# Mutating a nanobody against ribosomal protein uS9

The target is small ribosomal subunit protein uS9 from Borreliella afzelii.

Target sequence: MKKSNFSNVNLSMGTGRRKSSVARVYIREGSGNIKVNNRDFDSYIQLENLRTMALSPLVLTNTLGKYDLYINVYGGGISGQSGAIRHGISRALFELDESNKMILRSNGFLTRDSRKVERKKFGQKKARKSFQFSKR

Starting nanobody (VHH), numbered sequentially along the chain: QVQLVESGGGLVQAGGSLRLSCAASGFTVRDSFMGWYRQAPGKQRELVAAIFSDGSTYYADFVEGRFTISRGNAKNTVYLQMNSLSVEDTAVYYCATFGFNSESRVREYWGQGTQVTVSS

Predicted complex (target, then binder):
Amino acid sequence: MKKSNFSNVNLSMGTGRRKSSVARVYIREGSGNIKVNNRDFDSYIQLENLRTMALSPLVLTNTLGKYDLYINVYGGGISGQSGAIRHGISRALFELDESNKMILRSNGFLTRDSRKVERKKFGQKKARKSFQFSKR
Amino acid sequence: QVQLVESGGGLVQAGGSLRLSCAASGFTVRDSFMGWYRQAPGKQRELVAAIFSDGSTYYADFVEGRFTISRGNAKNTVYLQMNSLSVEDTAVYYCATFGFNSESRVREYWGQGTQVTVSS
């Protein structure tokens, strides 16, 4: 097989930021291979909760496992880097297909601080939130 | 080994309520994405509600405040409380998560589903 065509052809790119962390995310044709700084995603981010946070935009856009992602990230700690990756993935998905805009924006994934948008989507309860604490 | 087992479906009159449960094994629900999906006859599977690792939640627009996703971390279980059910809610409901296979590729994992049937 000549020139594997795993190729450096990027379908889209997005830059994400969280605190002092910066991630550049490239989306390519593939089937769920995700690299961060040339390492497998699950080797780079070992905590399950951080993996889930970082990849959540792929779940909401129904694109999980349908592309390969190549990610360069620097600065901050692993928690900040995971947030930067989430933000970068979201921006790359928006560039990839503008039909993703609504679900990504309404869930706050296109901003550096998604908590504000997500809270507005919960609606309001007057009783003390007897359960259902986001972020808790 | 990831396993998801849904329960709590059944036949219910319009306006009624059901509580679905998804018992998980092979991973910790607290640290994971958990989603409820449904598939009605002739339709594509669609996301109904989700809870993310940070505890934040998502609900599809058609839920209109009628459903609540929650998790029981001590029982490693996720729930969907469904109220004010209508005929349009009739579907097979699936619990799902994602993880990485032995080749470090991301994959979705699904339960077998539980039937919810709403009669008028």

All structures and binding outcomes here are computed predictions, not measurements.

## 1. F33S, S53H and R105K

The variant with F33S, S53H and R105K ranks far lower than the starting design, which remains the running best. In the binder's CDR1, F33 rests against V59 on a target helix, whereas the small serine only grazes target T52. Binder H53 keeps the hydrogen bond to the backbone of target N49 and adds contact with target M53, while K105 preserves the arginine's contacts with target S31 and G32. The pose shifts. Losing the ring at 33 is the likeliest cause, though no mutation is isolated here.

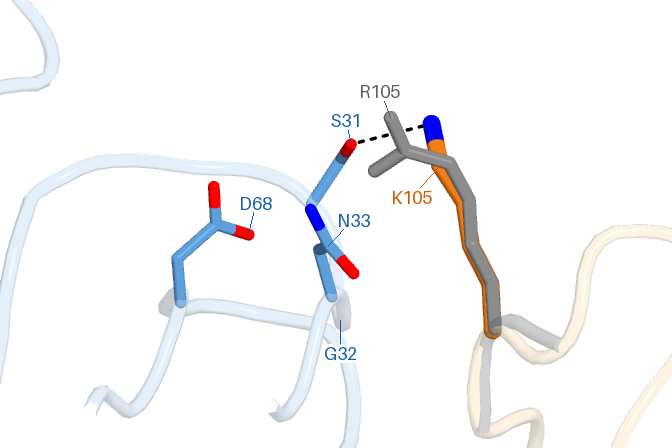
R105K beside target S31, G32, N33 and D68, with the old side chain in gray, the new one in orange and target residues in blue. Throughout, dashed lines are the polar contacts of just the one model drawn; the discussion ignores those that don't recur across predictions.

## 2. S104R

S104R leaves predicted binding about the same and is not kept. In CDR3, the binder's serine already hydrogen-bonds to D40 and D42 of the target. Arginine forms salt bridges with both and a hydrogen bond to target S43, and in the shifted pose binder R105 pairs with target D68. The cost of desolvating these charges and ordering a long side chain may cancel their benefit.

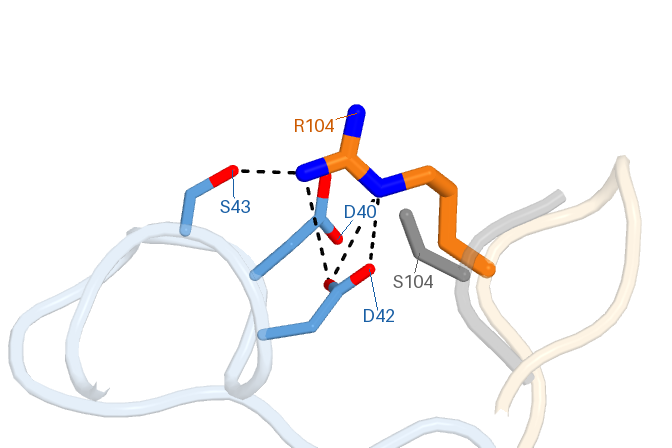
S104R with target D40, D42 and S43.

## 3. T57L, R105D and R107N

Together, T57L, R105D and R107N are predicted to impair binding severely, and they are dropped. Binder T57 has no stable contact, but both CDR3 arginines hydrogen-bond to S31 in a target loop. The variant cannot be placed reliably on the target, so its contacts are unknown. Plausibly it loses its hold on that loop, and an aspartate at 105 could also be repelled by nearby target D68.

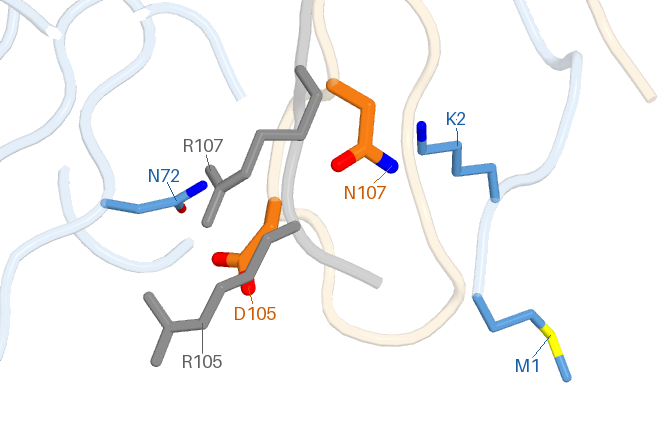
R105D and R107N with target M1, K2 and N72, the old binder overlaid on the new pose.

## 4. G55H, Y58V and F100Y

G55H, Y58V and F100Y make a poorer predicted binder than the starting design. Binder position 55 stays without lasting contact. In CDR2, valine at 58 retains target L60 and N107 but exchanges I103 for F109. In CDR3, F100 lies against target F41, D42 and L55; tyrosine keeps F41 and L55 and hydrogen-bonds to the target backbone at G32 and I34. The pose moves, and binder S104 loses its bonds to target D40 and D42. The new bonds may not repay those losses, but no single mutation can be blamed.

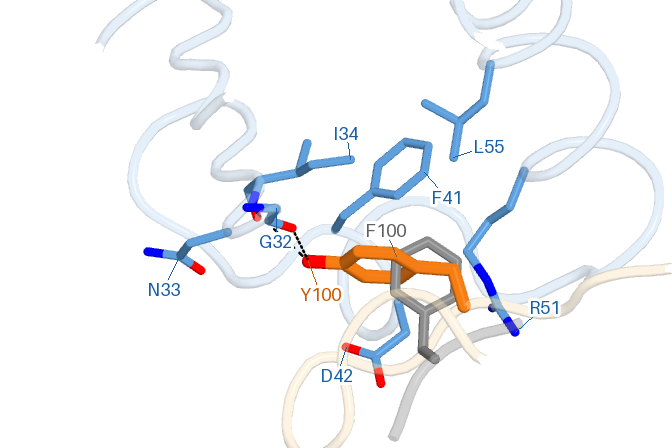
F100Y among target G32, N33, I34, F41, D42, R51 and L55.

## 5. F33M

On its own, F33M is expected to reduce affinity greatly, and it is discarded. It removes the binder ring that meets target V59, and the modelled complex becomes too uncertain to interpret. Methionine is also hydrophobic, so this site probably needs the flat, rigid shape of an aromatic side chain. That reading also fits the serine in variant 1.

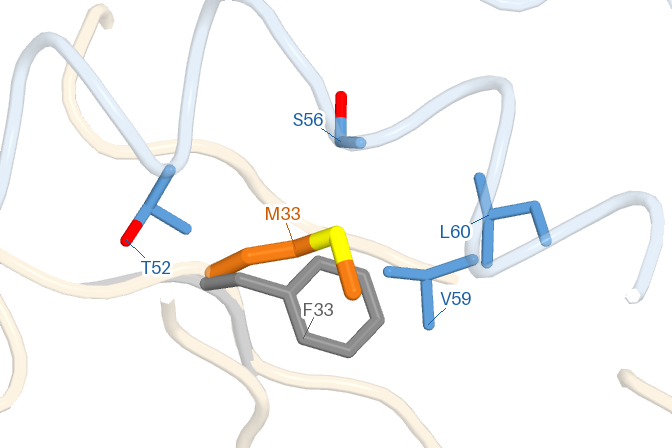
F33M with target T52, S56, V59 and L60, the old binder overlaid on the new pose.

## 6. F33M, F98L and R105N

Combining F33M, F98L and R105N gives a variant that ranks far below the running best. In the starting binder, F98 covers target T52, L55, V59 and L64, a largely nonpolar patch, and R105 bonds to target S31. No dependable pose emerges after the mutations. Since F33M alone causes a large drop, this result says little about the other two.

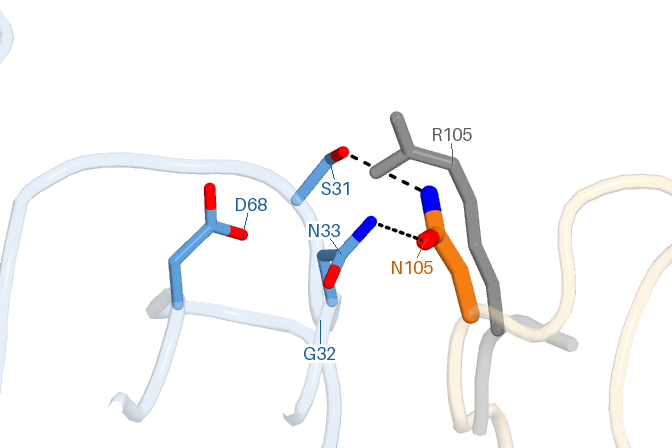
R105N near target S31, G32, N33 and D68.

## 7. F52H

F52H is predicted to impair binding, so the starting design stands. The CDR2 phenylalanine sits against S56 and L60 on the target helix. Histidine keeps L60 and hydrogen-bonds to target N107, but the binder shifts. It picks up target Q132 and F133, while binder Y58 leaves target L60 and binder V106 loses its backbone bond to target G32. A smaller, more polar ring seems less able to seat CDR2 on this helix.

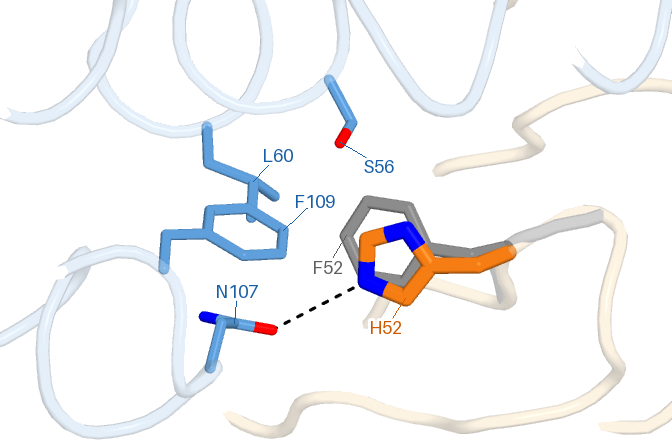
F52H with target S56, L60, N107 and F109, the old binder overlaid on the new pose.

## 8. D54Y, T57F and F98Q

With D54Y, T57F and F98Q, the design ranks about level with the running best, and none is carried forward. Two CDR2 positions that lacked steady contacts now engage: binder Y54 hydrogen-bonds to target N49, and F57 leans on target K125. Binder Q98, however, only skims the patch that phenylalanine covered. Gains in and around CDR2, including a salt bridge from binder D61 to target K121, may offset the weaker nonpolar packing.

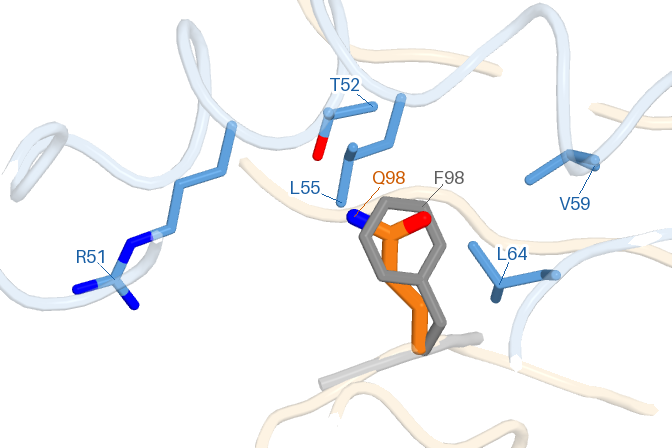
F98Q facing target R51, T52, L55, V59 and L64.

## 9. F33Y

F33Y is predicted to improve binding, and this variant becomes the running best. The binder's tyrosine lies against target V59 just as phenylalanine does, consistent with a need for an aromatic ring. No hydrogen bond is seen for the added hydroxyl, so the contacts do not explain the gain.

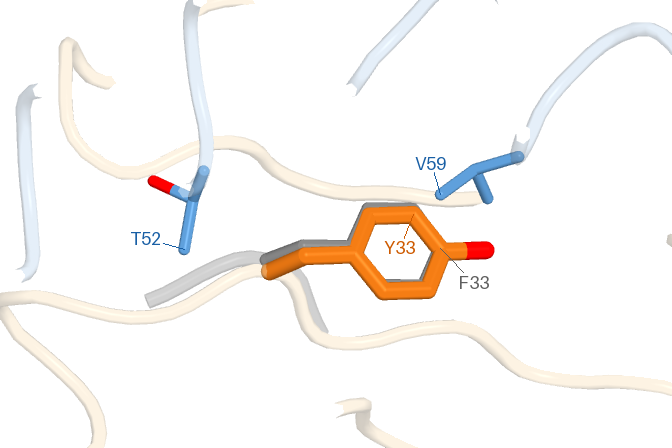
F33Y beside target T52 and V59.

## 10. S104R

Added to the Y33 design, S104R ranks lower and is not retained. As in variant 2, the binder's arginine replaces hydrogen bonds to target D40 and D42 with salt bridges and reaches target S43. These favorable-looking contacts do not account for the decline. The same mutation can fare differently in designs only one residue apart.

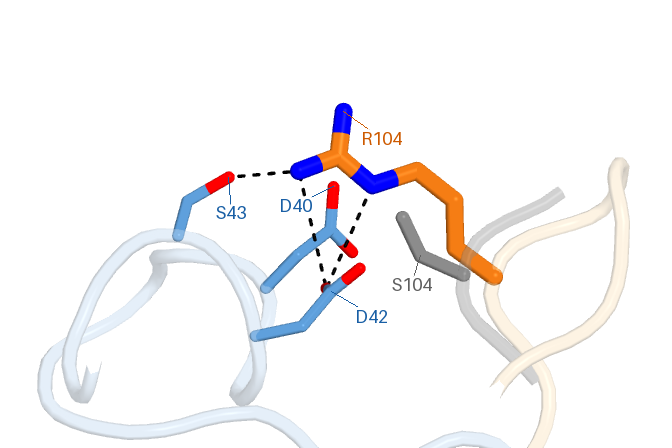
S104R alongside target D40, D42 and S43.

## 11. D31L

Expected affinity hardly changes with D31L, and the Y33 design remains the running best. Aspartate and leucine at this CDR1 position both merely brush target E48, N49 and T52, with some contacts gained and lost elsewhere. The side chain is probably too lightly engaged for its charge or hydrophobicity to matter much.

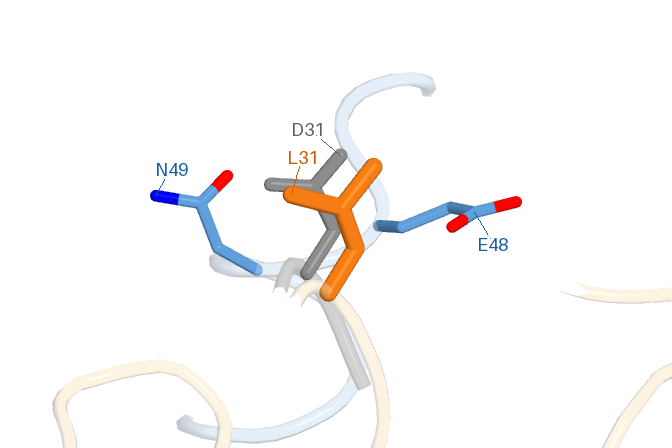
D31L near target E48 and N49.

## 12. S32Y, E103S and S104R

A far poorer predicted binder results from S32Y, E103S and S104R, and all are dropped. Beforehand, binder S32 lightly touches target E48 and T52, E103 has no stable partner, and S104 bonds to target D40 and D42. The variant's placement is unreliable, so contacts cannot explain the fall. S104R alone is unfavorable in this background, but the larger loss suggests that the other mutations play a part.

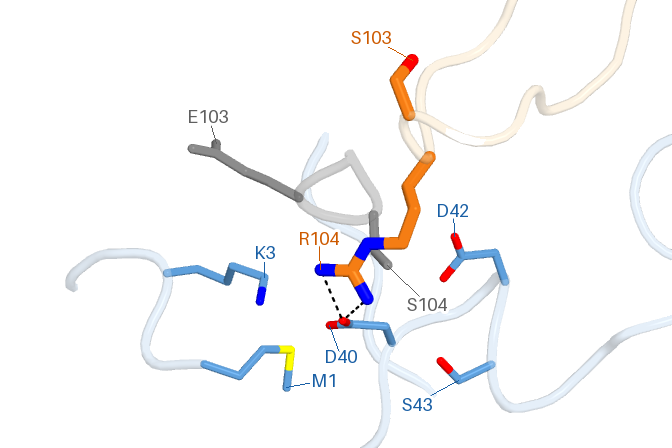
S104R and E103S with target M1, K3, D40, D42 and S43.

## 13. R30S, S32Y and S53P

R30S, S32Y and S53P rank about the same as the running best, which stays unchanged. Binder position 30 has no steady contact either way. Y32 hydrogen-bonds to target E48, and P53 adds target T52 to the serine's contact with N49. Meanwhile CDR3 gains a bond to target N33 but loses those to S31 and G32, so gains and losses may balance. Tyrosine at 32 is evidently tolerated in this combination.

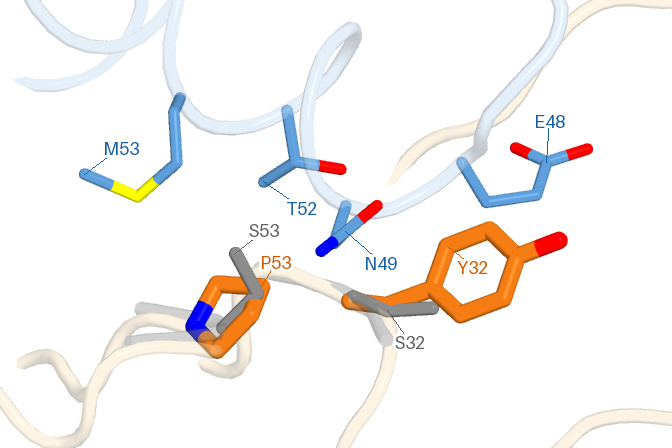
S53P and S32Y with target E48, N49, T52 and M53.

## 14. Y33F, S53P and N101D

Y33F, S53P and N101D are expected to enhance affinity slightly, and all three pass into the new running best. Binder F33 still meets target V59, and position 101 has no lasting contact before or after. Proline at 53 spreads across target N49, T52 and M53, where serine reached only N49. Its nonpolar ring may suit this helix surface and stiffen CDR2. Because Y33F undoes an earlier gain, proline is a plausible contributor, though an indirect effect of N101D cannot be excluded.

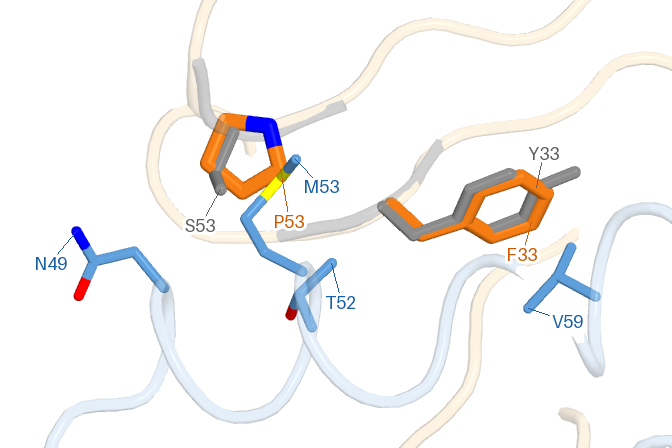
S53P and Y33F with target N49, T52, M53 and V59.

## 15. F33Y, S104R and E108M

The variant carrying F33Y, S104R and E108M ranks slightly higher and takes over as the running best. Binder Y33 keeps contact with target V59, and R104 again engages target D40, D42 and S43. In CDR3, glutamate at 108 only grazed target L64, whereas methionine settles against both V59 and L64, a better chemical match for that nonpolar patch. Binder F52 also reaches target V59. Credit cannot be divided, although F33Y helped on its own earlier and S104R did not.

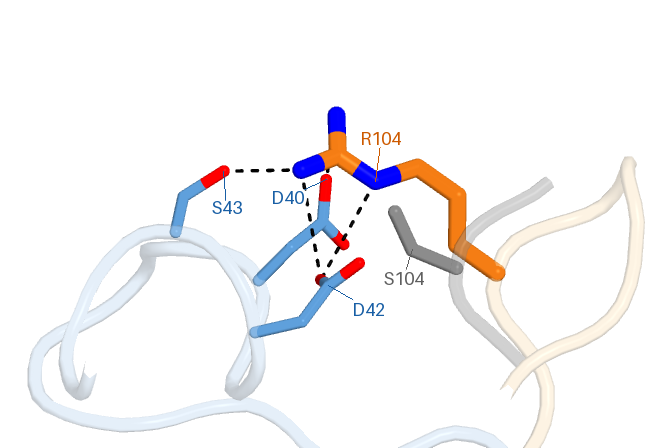
S104R next to target D40, D42 and S43.

## 16. D31K

D31K has little effect on predicted binding and is not adopted. The binder's lysine touches target E48, as aspartate does, but forms no salt bridge, and the backbone hydrogen bond from position 31 to target T52 disappears. Reversing the charge beside a glutamate might seem attractive, yet this result and D31L both suggest a permissive position.

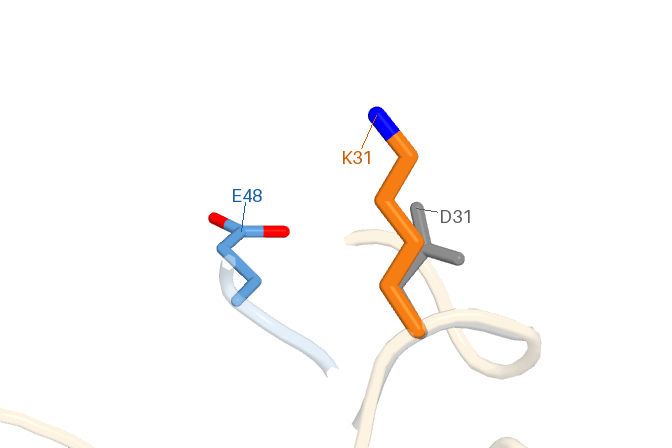
D31K beside target E48.

## 17. V106L

With V106L, the ranking is essentially unchanged, and valine stays. The binder's leucine preserves the backbone-to-backbone hydrogen bond with target G32 and the packing against G32, I34 and L64, and it extends to target L55. Elsewhere, small gains come with losses such as the contact between binder F52 and target M53. Either aliphatic side chain appears to fill this site adequately.

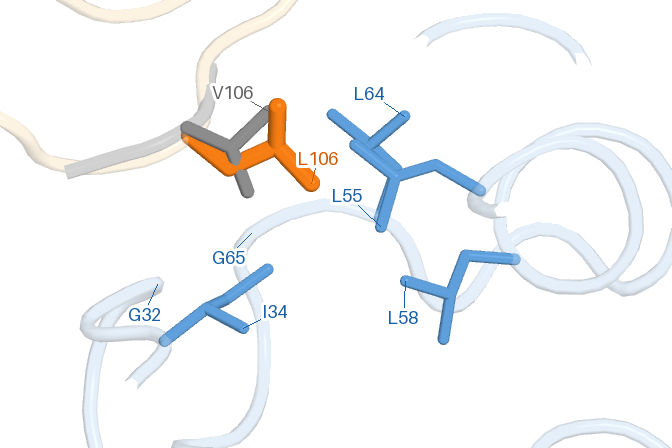
V106L among target G32, I34, L55, L58, L64 and G65.

## The final design and what the target favors

The overall best is variant 15, which carries F33Y, S53P, N101D, S104R and E108M. It ranks far higher than the starting design, and its interface is predicted with confidence.

Final sequence: QVQLVESGGGLVQAGGSLRLSCAASGFTVRDSYMGWYRQAPGKQRELVAAIFPDGSTYYADFVEGRFTISRGNAKNTVYLQMNSLSVEDTAVYYCATFGFDSERRVRMYWGQGTQVTVSS

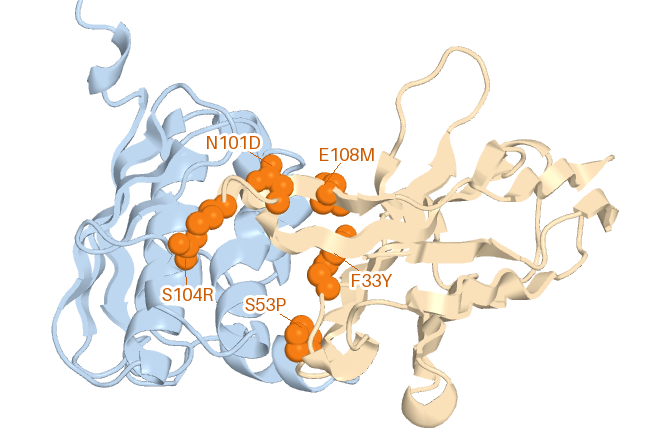
The whole final complex, with the target in pale blue, the binder in pale orange and side chains that differ from the start as orange spheres.

The predictions favor aromatic and nonpolar cover for the target helix from N49 to L60 and for neighboring L64. Binder position 33 calls for an aromatic ring against target V59, preferably tyrosine, and position 52 does better with phenylalanine than histidine. Binder Y58, F98 and F100 supply further packing, though they were only changed alongside other residues. Proline at 53 and methionine at 108 extend that surface, each as part of a slightly improved combination.

Beside this core, the predictions favor a CDR3 that holds the target's S31–G32 loop, through a basic residue at 105 and the backbone of an aliphatic residue at 106. Binder position 104 can meet target D40 and D42 with serine or arginine, but arginine's salt bridges bring no predicted gain by themselves. Binder position 31 accepts acidic, basic and nonpolar side chains.

The clearest change to avoid in the binder is losing the ring at 33, followed by histidine at 52. Replacing both R105 and R107, or changing Y58 and F100 together, also looks risky, although that evidence comes from combined mutations.